Biochemist: The target is a DUF3244 domain-containing protein from Bacteroidota: MKKLALVLGLFFGSFAFAQTVNDIPIKDIDVDYVQVIGTSRGLSTKMNIRLDFGQETKSISFKNGLKIKDEKGTTIKFNSMIDALNFMSANGYEFQFAYTSKENDDDAIYYILKRKK

The starting binder is a nanobody, numbered sequentially: QVQLVETGGGLVQPGGSLRLSCAASGFIFSLRFMGWARQVPGKGLEWVSYIRSSGTTYYQDSVKGRFTISRDNAKSTVYLQMNSLKPEDTAVYYCATKLYDSSSGSFYFSWGQGTQVTVSS

Co-folded model of the target and the binder:
């Protein structure tokens, strides 16, 4: 009883200080590939940068957007594709390749990242 | 290397027409925003028109109905048809695209050298 409660307490403490995606510690997200998507609309060079952990997340909706938080619970916004790449590299992913394509008629750049073994 | 080369400028009387062309190379033209901006004497740069890869267009209010942007992806060329020209259309016209810089991880505008359009009696 005491040993089990102590282990659970330490485990919960560790989760409270991890970087998260939708309140799930990034290390516990069991996907091998992540896509970083950077878009720029119209006359702006301002980047909108998103992470895509699965095929169901191609919708651009604030209701369905990913919330990426640091260990203090502060929302992380990426300023560049390099900023996002460095974040994912620190979380066990490595760059594979980049490509460009359309994203709802926006200018877009995509990075494919693979989980390190 | 990226190149944007504007042609078709010149001197024209008010009410006249000109067609600007911009030949592009060094990037995947069919996937990119293409635009025209102008430098009016004594003022800064202002956007005139742009066309997205889909063909969707935008025009500033002062040129709507007079100017038409178009693109030919097979020739990697964007055009600006300028009709009913006015003296206030006098400017250097620049072709532009939005490109990605992998070292900064950000988009930026790339510009041509410009072509002079002069509307005068």
């Amino acid at each position: 009883m005491k040993k089990l409660a102590l282990v659970l307490g330490l485990f919960f403490g560790s989760f409270a200080f991890a970087q998260t995606v939708n309140d799930i510690p990034i290390k516990d997200i069991d996907v091998d590939y992540v896509q970083v998507i950077g878009t720029s609309r119209g006359l702006s060079t301002k980047m909108n940068i998103r992470l895509d952990f699965g095929q169901e997340t191609k919708s651009i909706s604030f209701k369905n957007g990913l919330k990426i938080k640091d260990e203090k619970g502060t929302t992380i916004k990426f300023n560049s594709m390099i900023d996002a790449l460095n974040f994912m590299s620190a979380n066990g992913y490595e760059f594979q390749f980049a490509y460009t394509s359309k994203e709802n008629d926006d200018d877009a750049i995509y990075y494919i990242l693979k989980r390190k073994k | 290397q990226v190149q944007l080369v504007e042609t078709g400028g010149g001197l024209v009387q008010p009410g006249g027409s000109l067609r600007l062309s911009c030949a592009a190379s060094g990037f995947i033209f069919s996937l990119r925003f293409m635009g025209w901006a102008r430098q009016v004497p004594g003022k800064g740069l202002e956007w005139v028109s742009y066309i997205r890869s889909s063909g969707t267009t935008y025009y500033q209010d002062s040129v709507k109905g007079r100017f038409t942007i178009s693109r030919d992806n097979a020739k990697s060329t964007v055009y600006l048809q300028m009709n009913s020209l006015k003296p206030e259309d006098t400017a250097v016209y620049y072709c532009a695209t939005k490109l990605y810089d992998s070292s900064s991880g950000s988009f930026y505008f790339s510009w041509g050298q410009g072509t002079q359009v002069t509307v005068s009696s």

Where is the site?

Structural biologist: It spans the target's Ser40–Met47 stretch, mostly loop, the Asn79–Ile82 segment entering a helix, and strand and loop residues from Lys102 to Tyr111. Every structure and effect here is predicted; none is measured.

Biochemist: True or false: relative to the starting incumbent, p.Arg32Met/p.Ser104Leu would favor binding.

Structural biologist: False; predicted binding is about the same. In CDR1, Met32 loses arginine's hydrogen bond to target Thr100, which therefore seems dispensable. In CDR3, Leu104 only grazes the target, as serine does.

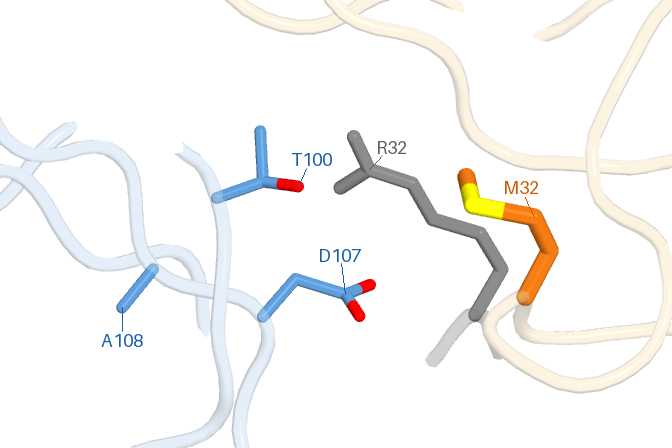
p.Arg32Met beside target Thr100, Asp107 and Ala108, with the old side chain gray, the new orange and target residues blue. In every panel, a dashed line is a polar contact in that particular model; some don't hold up in repeat predictions, and the text doesn't count them.

Biochemist: Is the binder improved by p.Leu99Gln/p.Phe109Ile?

Structural biologist: It appears not; predicted binding holds steady. Neither residue at CDR3 position 99 makes lasting contact. The smaller Ile109 keeps phenylalanine's packing against target Thr45 but loses Leu43.

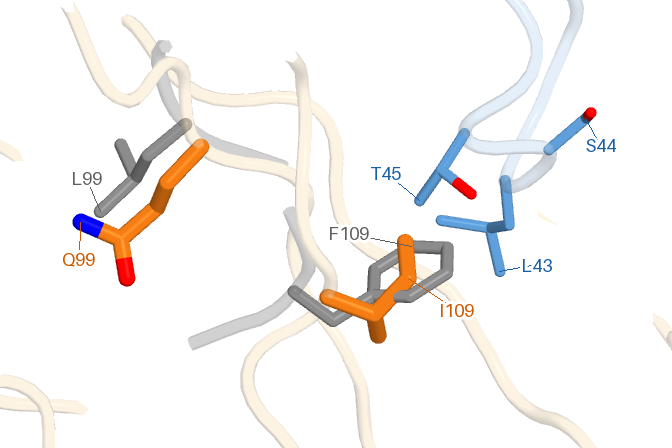
p.Leu99Gln/p.Phe109Ile with target Leu43, Ser44 and Thr45.

Biochemist: Is p.Gly105Ser/p.Phe109Gln deleterious to binding?

Structural biologist: Yes, severely in the prediction, with no reliable pose. The incumbent's Gly105, in CDR3, hydrogen-bonds backbone to backbone with target Met81, and its Phe109 covers target Leu43. Crowding the first or making the second polar could be responsible.

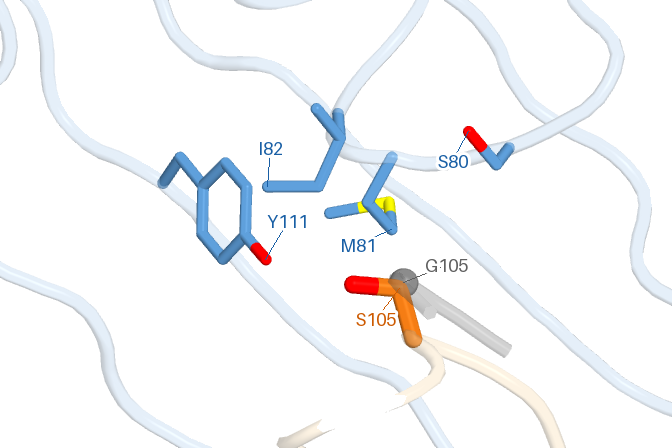
p.Gly105Ser with target Ser80, Met81, Ile82 and Tyr111.

Biochemist: Tell me what p.Ser54Val/p.Ser104Thr does to affinity.

Structural biologist: It raises predicted affinity, giving a new incumbent. In CDR2, Val54 gives up serine's hydrogen bonds to target Asp105, but Thr104 gains a backbone hydrogen bond to target Ser80. Binder Phe33 and Ser53 also bond to target Asp106, so these gains may outweigh the loss.

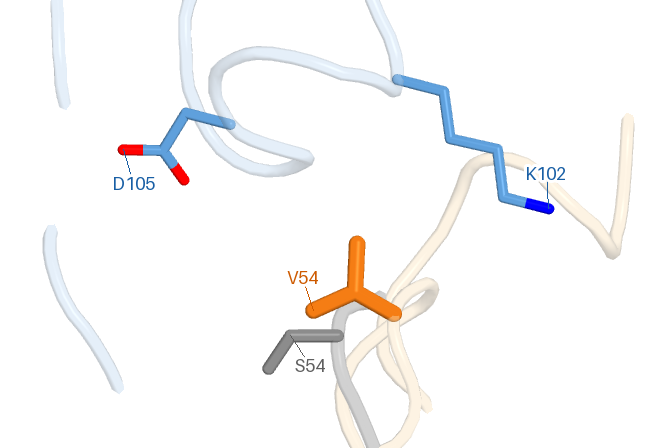
p.Ser54Val with target Lys102 and Asp105.

Biochemist: Which direction does affinity move with p.Arg32His/p.Tyr100Val?

Structural biologist: Sharply downward in the model, leaving no dependable pose. The incumbent's Arg32 bonds to the backbone of target Asp106. Its Tyr100, in CDR3, lies against target Met81 and Ile109 and hydrogen-bonds to Tyr111. Valine lacks that reach and hydroxyl, a plausible but unisolated cause.

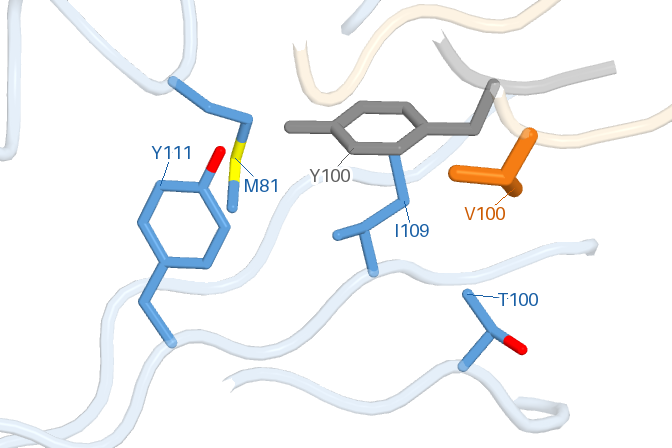
p.Tyr100Val with target Met81, Thr100, Ile109 and Tyr111.

Biochemist: What does p.Arg52His/p.Thr56Asn do to affinity?

Structural biologist: It raises computed affinity, and this design becomes the incumbent. In CDR2, His52 trades arginine's salt bridges with target Asp105 and Asp106 for packing against Asn104 and Asp105, which Asn56 now brushes. Binder Arg32 gains a salt bridge to target Asp107, and binder Leu31 gains packing, perhaps compensating.

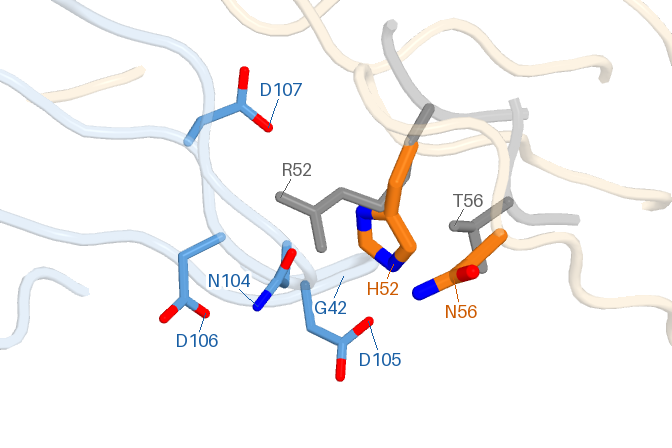
p.Arg52His/p.Thr56Asn with target Gly42 and Asn104–Asp107.

Biochemist: True or false: p.Phe33Ile/p.Phe107Val would favor binding over the incumbent.

Structural biologist: False; it is predicted to disfavor binding. In CDR1, Ile33 keeps target Gly42 but loses Leu43 and a backbone bond to Asp107. In CDR3, Val107 keeps target Ser40 and Met47 and adds Thr45, but loses Asp107 through Ile109. Valine may be too short to span both sides.

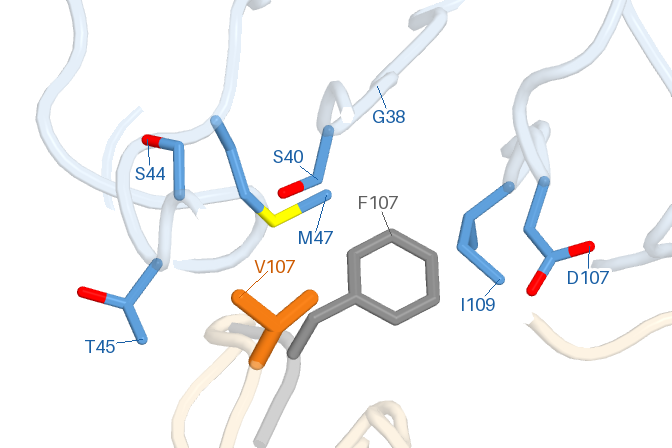
p.Phe107Val with target residues including Ser40, Met47, Asp107 and Ile109.

Biochemist: Is the binder improved by p.Gly105Ser/p.Ser106Ile?

Structural biologist: It appears not; predicted binding worsens greatly. Ser105 loses glycine's backbone bond to target Met81, while position 106 stays peripheral. This close approach may leave no room for a side chain at 105.

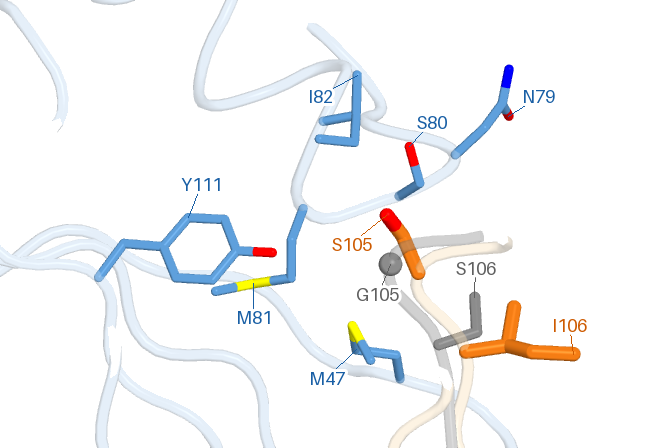
p.Gly105Ser/p.Ser106Ile with target Met47, Asn79–Ile82 and Tyr111.

Biochemist: Is p.Leu31Ile/p.Lys98Ile deleterious?

Structural biologist: Yes, strongly by prediction; no credible pose emerges. The incumbent's Leu31, in CDR1, rests on target Thr100 through Lys102. Its Lys98, in CDR3, hydrogen-bonds to the backbone of target Ser40, Gly42 and Ser44. Isoleucine has no amino group to offer that loop, the likelier problem.

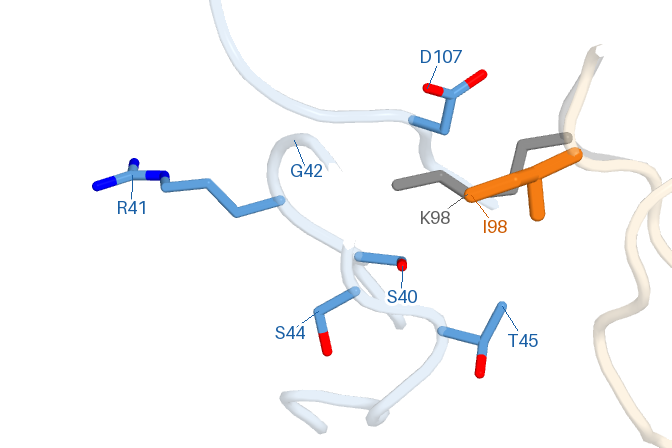
p.Lys98Ile laid onto the earlier design's pose, with target residues including Ser40, Gly42, Ser44 and Asp107.

Biochemist: Tell me what p.Tyr50Met/p.Ser106Asn does to affinity.

Structural biologist: It lowers modelled affinity. In CDR2, Met50 keeps target Leu43 but loses tyrosine's contact with Gly42, perhaps because a flat ring covers this loop better. Asn106 remains marginal, and binder Leu31 loses its packing.

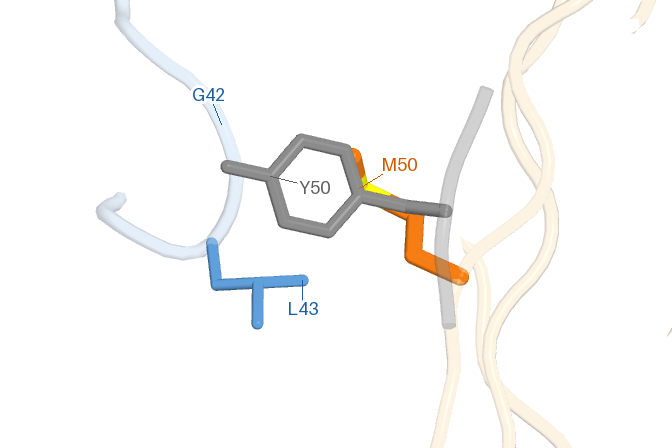
p.Tyr50Met with target Gly42 and Leu43.

Biochemist: Which direction does affinity move with p.Gly105Arg/p.Phe107Trp?

Structural biologist: Steeply downward in the prediction, without a trustworthy pose. The incumbent's Gly105 meets target Met81, and its Phe107 fits between target Met47 and Ile109. Added bulk could obstruct either place.

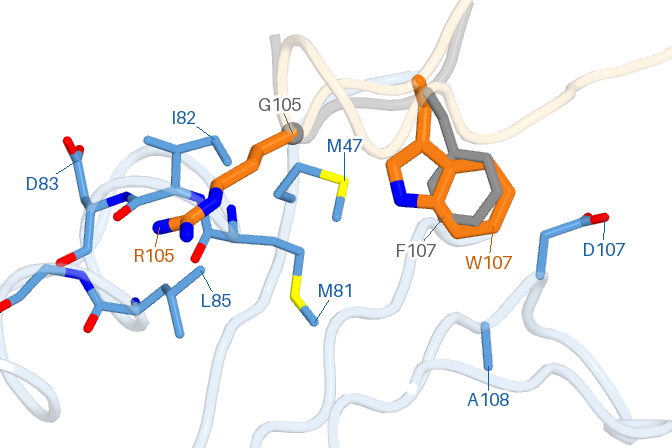
p.Gly105Arg/p.Phe107Trp laid onto the earlier design's pose, with target residues including Met47, Met81, Ile82 and Asp107.

Biochemist: What does p.Arg32Lys/p.Gly105Thr do to affinity?

Structural biologist: It greatly lowers predicted affinity. Lys32 stays positive yet loses arginine's bonds to target Thr100 and Asp107. Thr105 loses the backbone bond to target Met81, again suggesting a need for glycine.

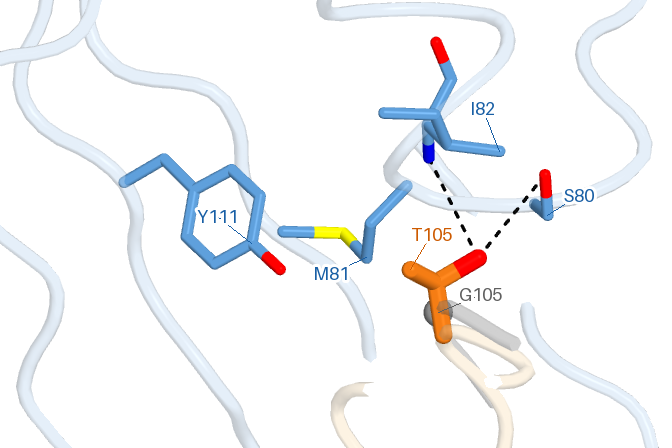
p.Gly105Thr with target Ser80, Met81, Ile82 and Tyr111.

Biochemist: True or false: p.Arg32His/p.Asn56Tyr/p.Tyr58Thr would favor binding over the incumbent.

Structural biologist: False; computed binding weakens. His32 loses arginine's hydrogen bond and salt bridge, and neighboring Leu31 loses its packing. In CDR2, Tyr56 merely skims target Asp105, and position 58 has no lasting contact either way. Blame cannot be apportioned.

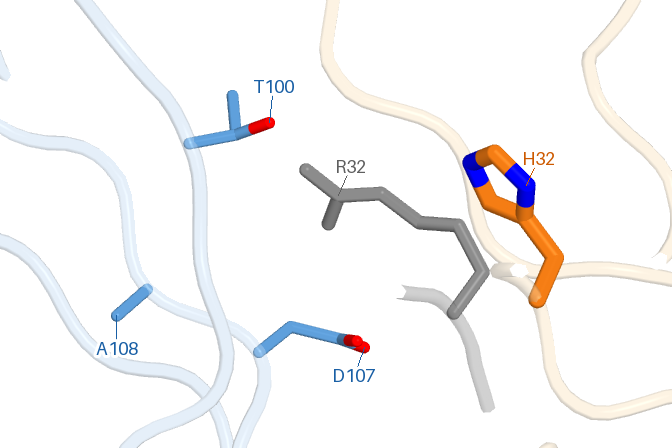
p.Arg32His with target Thr100, Asp107 and Ala108.

Biochemist: Is the binder improved by p.Leu31Val/p.Tyr50Arg?

Structural biologist: It appears not; predicted binding is much worse. Val31 exchanges leucine's packing for a backbone bond to target Lys102. Arg50 keeps target Leu43 but loses Gly42, as methionine does, and its charge may suit that nonpolar patch poorly.

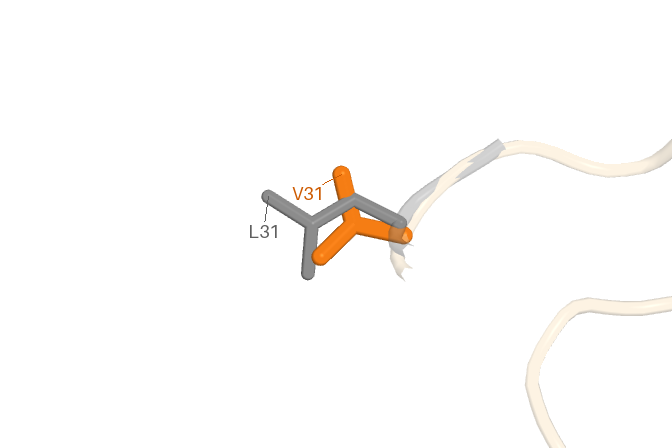
p.Leu31Val, with the old binder laid onto the new pose and no target residue near enough to draw.

Biochemist: Is p.Val54Ser/p.Ser103Glu deleterious?

Structural biologist: No, it is predicted to be advantageous, making this the incumbent. The restored Ser54 keeps valine's packing against target Asn104 and adds a hydrogen bond to Asp105. In CDR3, Glu103 only grazes target Ile82, like serine. The hydroxyl may help here, although valine featured in an earlier gain.

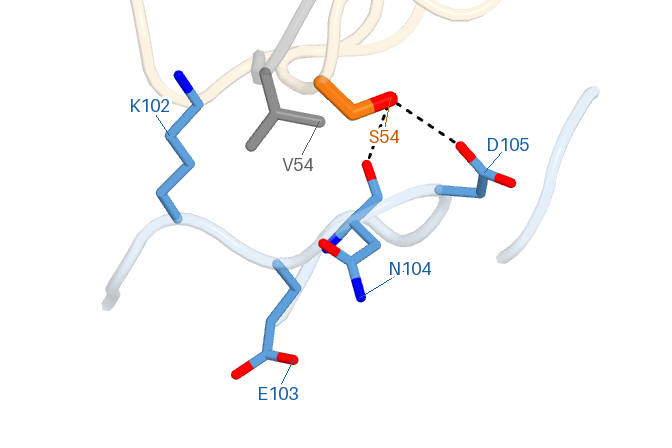
p.Val54Ser with target Lys102–Asp105.

Biochemist: Tell me what p.Arg32His/p.Phe33Ile/p.Phe109Ile does to affinity.

Structural biologist: It raises predicted affinity, and the design is carried forward. His32 sheds arginine's contacts. Ile33 loses a backbone bond to target Asp107, but both isoleucines preserve the phenylalanines' packing around target Leu43. Binder Lys98 now touches that leucine too, and bonds to the backbone of target Ser40. The contacts do not clearly explain the gain.

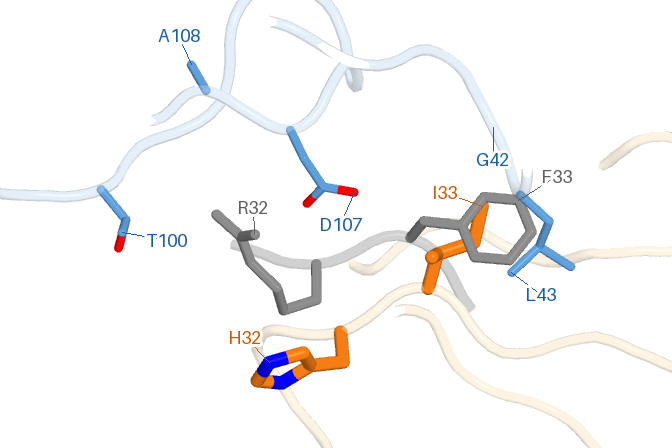
p.Arg32His/p.Phe33Ile with target Gly42, Leu43, Thr100, Asp107 and Ala108.

Biochemist: Which design is best overall?

Structural biologist: That last one, with a confidently modelled interface and far better predicted binding than the start: QVQLVETGGGLVQPGGSLRLSCAASGFIFSLHIMGWARQVPGKGLEWVSYIHSSGNTYYQDSVKGRFTISRDNAKSTVYLQMNSLKPEDTAVYYCATKLYDSETGSFYISWGQGTQVTVSS

It carries p.Arg32His/p.Phe33Ile/p.Arg52His/p.Thr56Asn/p.Ser103Glu/p.Ser104Thr/p.Phe109Ile.

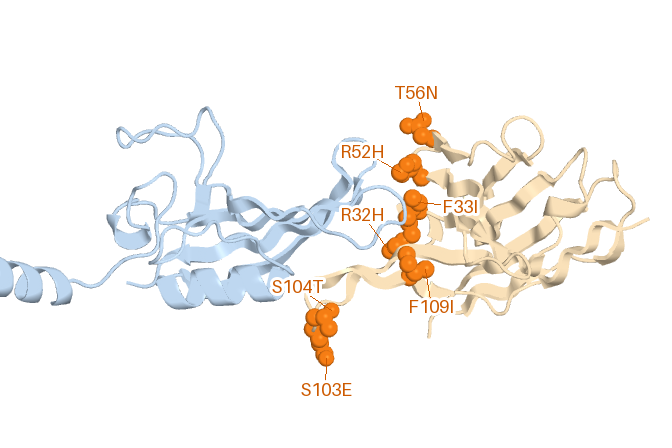
The final complex, target pale blue and binder pale orange, with side chains differing from the start as orange spheres.

Biochemist: What does this target want from a binder?

Structural biologist: The predictions favor a CDR3 with Lys98 bonding to the target's Ser40–Ser44 backbone and Asp107, Tyr100 reaching target Met81 and Tyr111, and Phe107 spanning target Met47 and Ile109. Binder Thr104 and Gly105 supply backbone bonds to target Ser80 and Met81.

They also favor hydrophobic cover for target Leu43, from binder Trp47, Tyr50 and positions 33 and 109, where isoleucine can serve. Polar His52, Ser54 and Asn56 on the binder suit target Asp105, while position 32 need not be charged.

They disfavor any tested replacement of binder Gly105, small or aliphatic substitutes for Lys98, Tyr100 or Phe107, tryptophan at 107, and losing the ring at 50. Substitutions always come in combination here, so each preference remains an inference.